Side-chain replacements in a nanobody directed at a DUF930 protein

The target was a DUF930 domain-containing protein from Alphaproteobacteria. Its site combined helices bearing aliphatic and acidic side chains, basic residues on strands, and loops that included a tryptophan-containing C-terminal tail.

Target sequence: MNSRIWLVAVLLAAPAMAQARSIADQLRKLDPEERAHQVCVIKGIDTIRRDGKLPKADRIKTSITGRAEFTGGEVSTKGGAVRAKSHWYKLKFTCAVSEDQMKALSFKYEVGAEIPEDTWEDLGLWR

Starting nanobody sequence: ELQLVESGGGLVQAGGSLTVSCAASGDISRASSAGWSRQAPGKERELVAEINIIGLASYADTVKGRFTISRDNAKNTLYLQMNSLKPEDTAMYYCAAPPGRYYSGRYHWGQGTQVTVSG

Predicted structure:
Amino acid sequence: MNSRIWLVAVLLAAPAMAQARSIADQLRKLDPEERAHQVCVIKGIDTIRRDGKLPKADRIKTSITGRAEFTGGEVSTKGGAVRAKSHWYKLKFTCAVSEDQMKALSFKYEVGAEIPEDTWEDLGLWR
Amino acid sequence: ELQLVESGGGLVQAGGSLTVSCAASGDISRASSAGWSRQAPGKERELVAEINIIGLASYADTVKGRFTISRDNAKNTLYLQMNSLKPEDTAMYYCAAPPGRYYSGRYHWGQGTQVTVSG
Repeated sequence: MNSRIWLVAVLLAAPAMAQARSIADQLRKLDPEERAHQVCVIKGIDTIRRDGKLPKADRIKTSITGRAEFTGGEVSTKGGAVRAKSHWYKLKFTCAVSEDQMKALSFKYEVGAEIPEDTWEDLGLWR
Repeated sequence: ELQLVESGGGLVQAGGSLTVSCAASGDISRASSAGWSRQAPGKERELVAEINIIGLASYADTVKGRFTISRDNAKNTLYLQMNSLKPEDTAMYYCAAPPGRYYSGRYHWGQGTQVTVSG
């Protein structure tokens, strides 16, 4: 019942307002640290795409070489990764979140070198 | 400790449908993402579908519109509904999830379930 509507909306160009409300409902179910990670991933993908260095960015993992920190209302990592066009790149970022972790307020980042494919499996990265 | 067991594979005619399931021994609802990959003989393993903790799904271009990933948190189970199957979809299908609540390295995956599409 609950998950079918969302899958259909993703396949059909669903209205942006309905999609945003569904995401908000799922975020409210998460504890604060998980919520902070997820809003930063969403913001990060959008920010990196808009900046134009990786216009096909479609995934961020915050913690491939250790857990990203959530301290003082910020998620930060030196060991993240971003995927674009089936290639993974090292990612560092600092992402400030709102008090309720429902929004990312800022996302500052640096995209590093491409991650060698022969290391992906051990880092939890997929083609 | 997360263990994943795939099931539901089998032989199906081209144009047919099949659902594969992944039962998790740990709480898969807390995984940052979970997904399905496949490996055909002589080919590299490829991501087929992934669903993140907030329910956003993504798909490989080769399966978009035909495959649907979903998660039932009450049953601790991940599904892949495969429609309009083609012989090119023949592969061993594996589910995968990270070892814990946050990324901490290598994903766990099961032994796989064989899907064979004839015709």

All structures were modelled, and every verdict on binding came from a prediction, not a measurement. Residues are numbered sequentially along each chain, without an antibody numbering scheme.

The first variant, Y102F in CDR3, came out ahead of the starting design in the prediction and was kept. Both rings lay against target E33, E34, H37 and R67. The tyrosine hydroxyl had no hydrogen-bonding partner on the target here, so removing it may have spared the cost of burying a polar group.

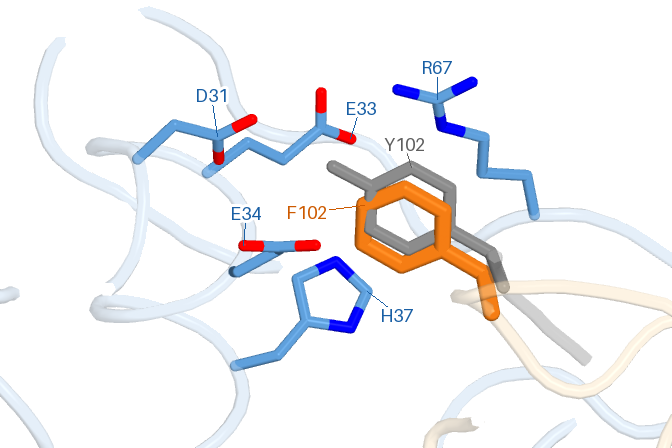
Y102F beside target E33, E34, H37 and R67, with the old side chain gray, the new one orange and target residues blue. Each close-up shows one of several predicted models, with close polar atoms joined by dashes; some don't hold up in repeat predictions, and the text doesn't count them.

G105A, also in CDR3, was predicted to be harmful relative to the best design so far and was dropped. Both residues only grazed the target near D122 and G124. Neighbouring contacts were rearranged, with binder Y103 leaving target K61 and binder S104 engaging target S63 and I64, which suggested an effect on loop shape.

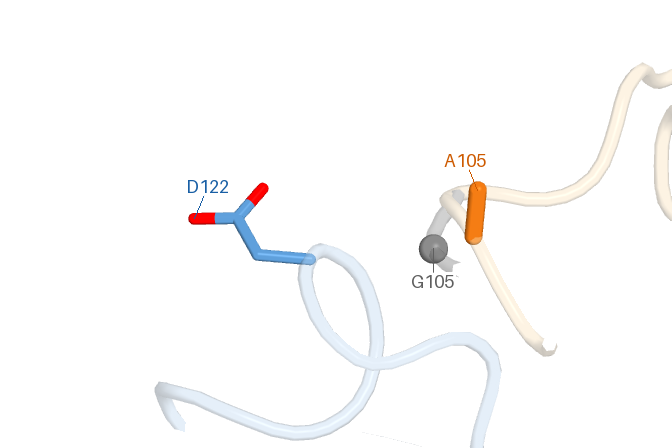
G105A near target D122.

Y107F was predicted to be beneficial and was carried forward with Y102F. This CDR3 ring gave up its hydrogen bond to target K61 but added L125 to its contacts with G124 and W126 in the target's tail. Binder E50 and W109 gained hydrogen bonds to target W126 and E121, respectively. Without its hydroxyl, the ring may have settled more closely against the tail.

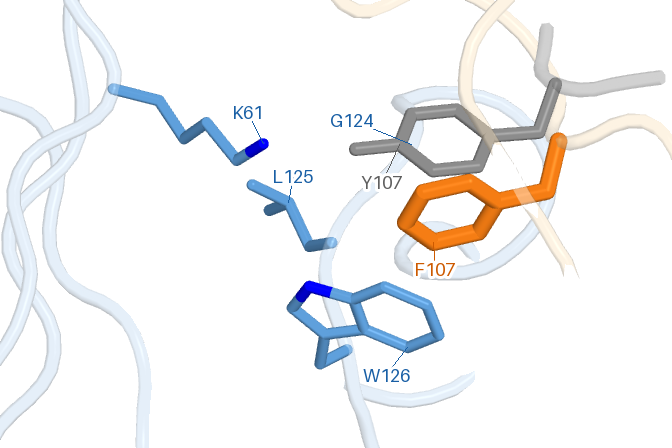
Y107F with target K61, G124, L125 and W126.

In CDR2, I54L was predicted to be neutral and was not retained. Leucine preserved the contacts with target Q26 and L27 and also reached Q38 and I42, so this helical surface seemed to accept either aliphatic shape.

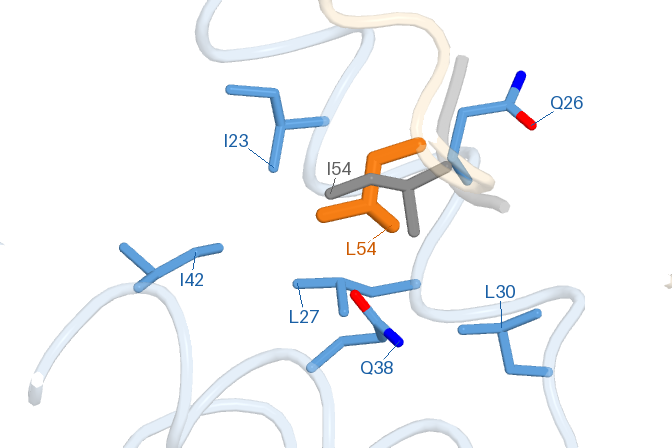
I54L among target Q26, L27, Q38 and I42.

The CDR2 variant E50K/I53L/S58D came out behind in the prediction and was discarded. Binder L53 touched target L30 and Q38 as isoleucine had, and D58 turned a hydrogen bond with target R59 into a salt bridge. Binder K50, however, put a positive charge beside R59 where glutamate had paired with it. Repulsion was a plausible cause, although no replacement was tested alone.

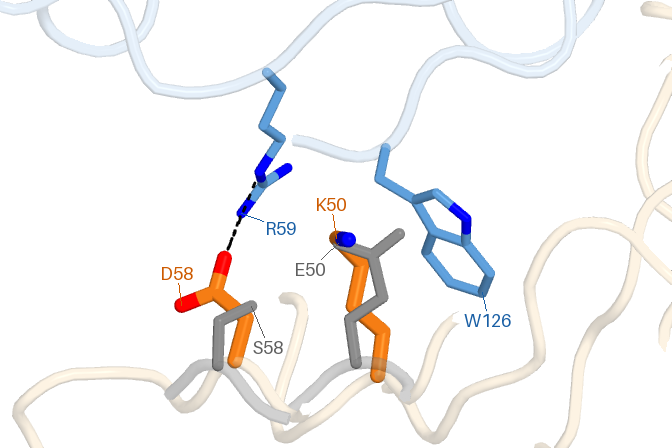
E50K and S58D with target R59 and W126.

R101S in CDR3 was predicted to be harmless, but offered no gain and was not adopted. Arginine had formed salt bridges with target D31 and E34, whereas serine scarcely reached E34. Either those bridges contributed little, or a new hydrogen bond from binder S33 to target W126 offset their loss.

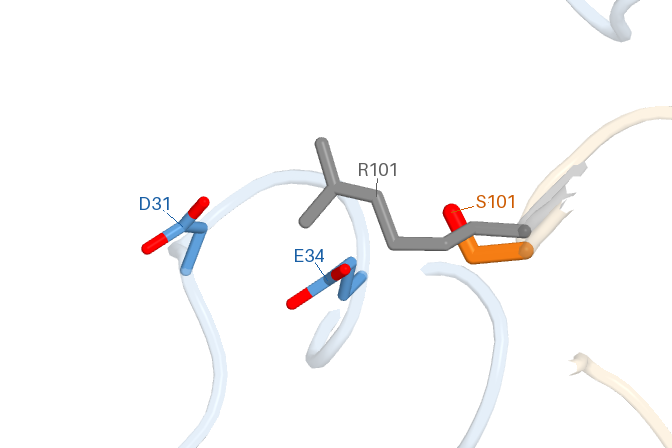
R101S near target D31 and E34.

F107A was predicted to be deleterious, and phenylalanine stayed. Alanine still touched target W126 but no longer covered G124 or L125, and the hydrogen bonds that binder E50 and W109 had gained with F107 disappeared. The ring's bulk thus appeared to help seat the target's tail.

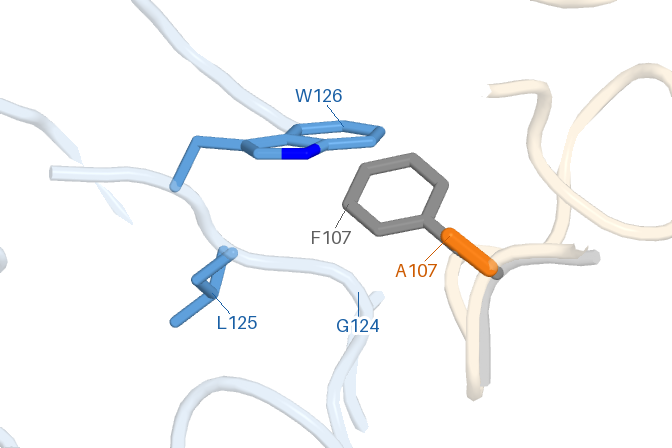
F107A against target G124, L125 and W126.

R106Y in CDR3 came out far behind the best design so far in the prediction and was rejected. Arginine had rested against target E121 and D122, holding D122 through a salt bridge and a main-chain hydrogen bond. Tyrosine merely brushed target G124, and the nanobody shifted, its E50 and A96 losing contact with target W126. An uncharged ring seemed a poor match for this acidic patch.

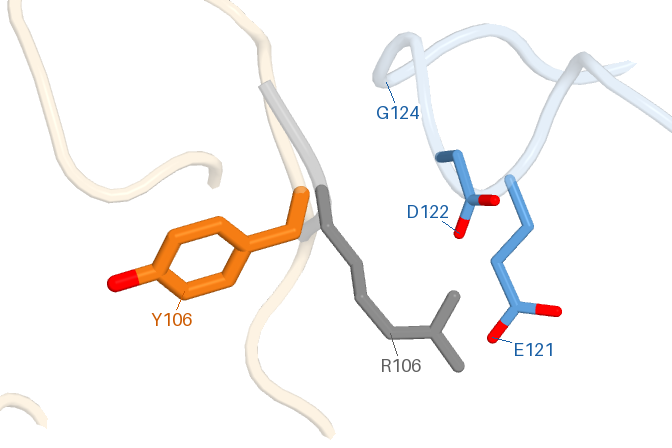
R106Y with target E121, D122 and G124.

R101Q was predicted to be harmful and was set aside. In place of the salt bridges to target D31 and E34, the new residue hydrogen-bonded to target T62 and the backbone of I60. Since serine had lost the same bridges without penalty, the cost more likely came from drawing the loop toward different partners.

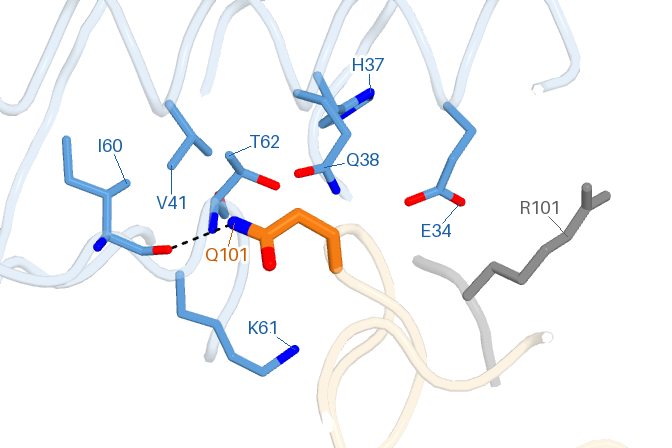
R101Q near target E34, I60 and T62, with the old binder superimposed on the new pose.

S33R/I53V/S104G, spanning all three CDRs, was predicted to be strongly deleterious and was not kept. Binder S33 had hydrogen-bonded to target K61, whereas arginine brought a like charge near target R59. Binder V53 still met target L30 and Q38, and binder G104 kept the main-chain bond to target S63 but lost contact with I64. Repulsion and added loop flexibility may both have contributed, but their effects could not be separated.

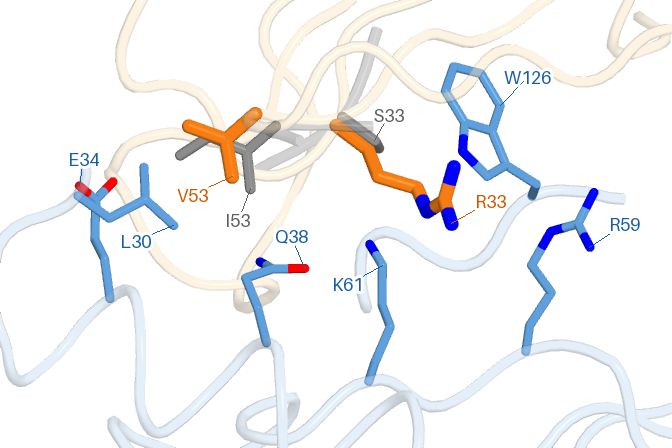
I53V and S33R with target L30, Q38, R59 and K61.

G55W in CDR2 was predicted to be neutral, so glycine remained. Tryptophan reached target Q26 from a position that had made no lasting contact, and binder L56 picked up target I42. More contact in this region did not in itself improve the design.

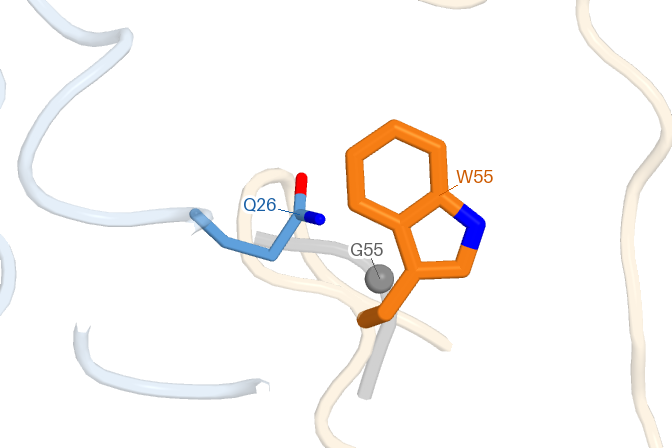
G55W beside target Q26.

R106K came out level in the prediction, leaving the best design so far unchanged. Lysine preserved both the salt bridge and the main-chain hydrogen bond with target D122. Set against the tyrosine result, this suggested that a flexible, positive side chain mattered more than arginine specifically.

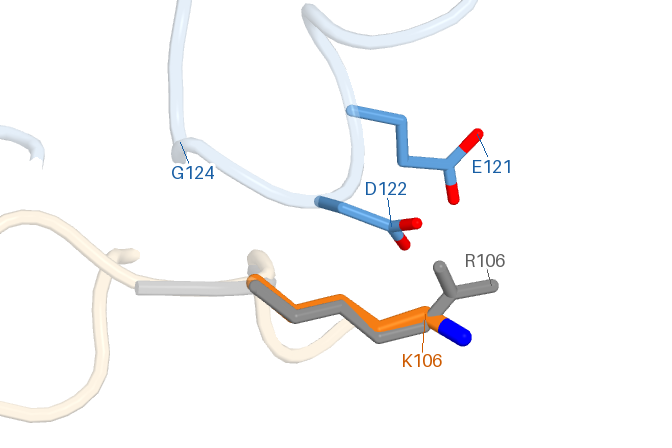
R106K with target E121, D122 and G124.

A96Y/F102D/R106Q in CDR3 was predicted to be severely harmful and was abandoned. The complex could not be modelled reliably, so its contacts were unknown. The replacements enlarged a small residue lying against target W126, exchanged a ring for an acid near target E33 and E34, and removed the charge paired with target D122. Any of these could have been responsible.

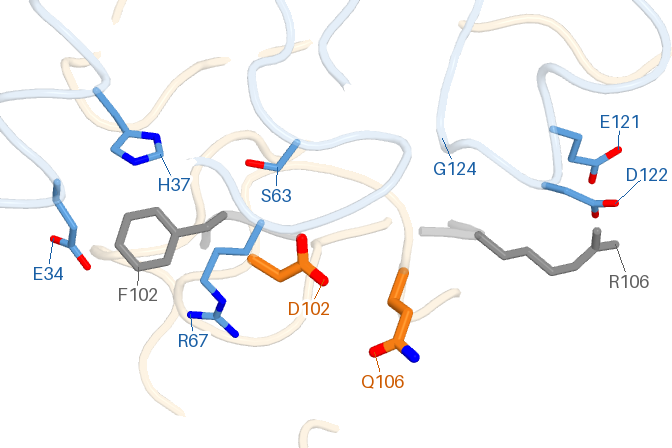
F102D and R106Q with target E34, H37, R67, E121 and D122.

P98I/F102Y/G105S, also in CDR3, came out ahead in the prediction and became the best design so far. Isoleucine rested on target G124, where proline had made no steady contact. The restored tyrosine hydrogen-bonded to target D31 and stayed against E33, E34 and R67, while serine, like glycine, touched the target only lightly. No single replacement could be credited, especially as phenylalanine had earlier been favored at position 102.

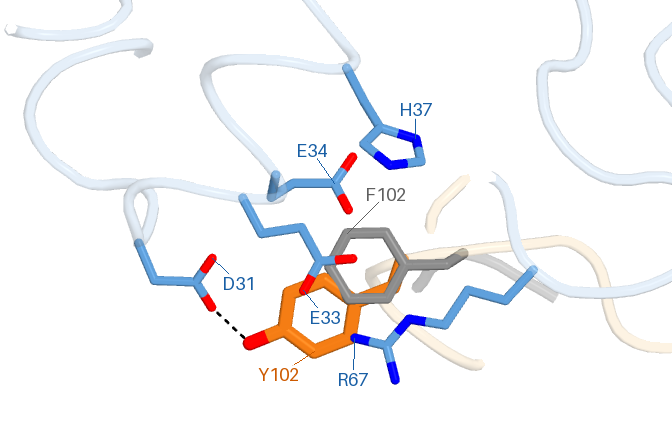
F102Y among target D31, E33, E34, H37 and R67.

S33Y in CDR1 was predicted to be highly deleterious, and serine was retained. The ring lay against target W126 but forfeited serine's hydrogen bond to it, and binder W109 lost its bond to target E121. Together with the variant containing S33R, this suggested little room for a large side chain.

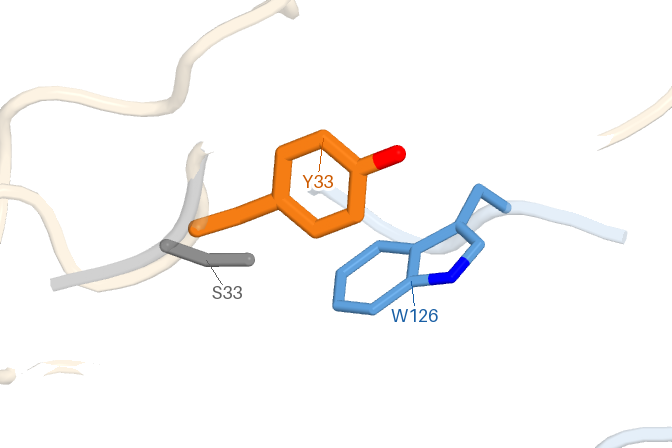
S33Y beside target W126.

R101S, tried again in the altered CDR3, was predicted to be helpful and was kept. By now arginine had lost its salt bridges and hardly touched target E34, whereas serine hydrogen-bonded to it. Binder Y102 and S105 also gained hydrogen bonds with target K61 and L123, respectively. The replacement had been neutral before, so its value apparently depended on the surrounding loop.

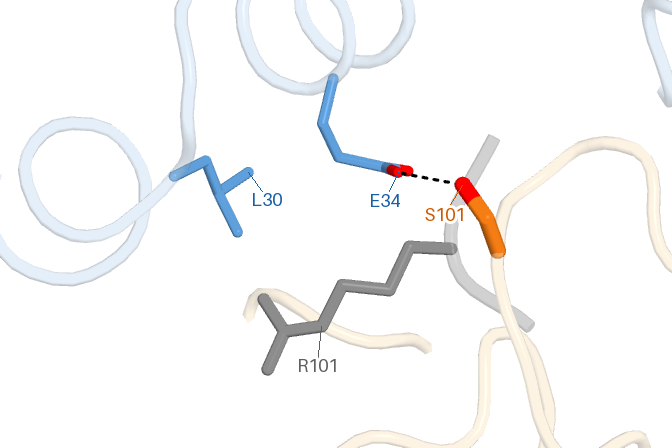
R101S near target L30 and E34.

This variant was the best overall. It carried P98I/R101S/G105S/Y107F, with position 102 back at tyrosine, and came out far ahead of the starting design in the prediction, with a confidently modelled interface.

Final nanobody sequence: ELQLVESGGGLVQAGGSLTVSCAASGDISRASSAGWSRQAPGKERELVAEINIIGLASYADTVKGRFTISRDNAKNTLYLQMNSLKPEDTAMYYCAAIPGSYYSSRFHWGQGTQVTVSG

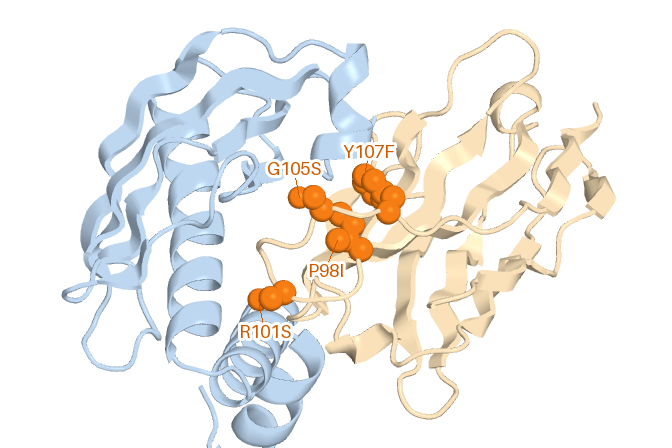
The final complex, with the target pale blue, the binder pale orange and side chains that differ from the start as orange spheres.

Taken together, the predictions favored a binder that gathered around the target's tail from G124 to W126, using phenylalanine at position 107 and a small hydrogen-bonding serine at 33. They favored arginine or lysine over tyrosine at binder position 106, which paired with target D122 when tested, although that pairing was not among the final contacts. An aromatic ring at binder position 102 lay against target E33, E34 and R67 in every retained design, and serine at 101 helped once the loop carried I98, Y102 and S105. In CDR2, E50 complemented target R59, while aliphatic residues at 53, 54 and 56 covered the target's helices, where extra contact brought no predicted gain. The predictions disfavored bulk at binder position 33, glutamine at 101 and alanine at 105 or 107. On the weaker evidence of combined replacements, they also argued against positive charge near target R59 and an acid facing target E33 and E34.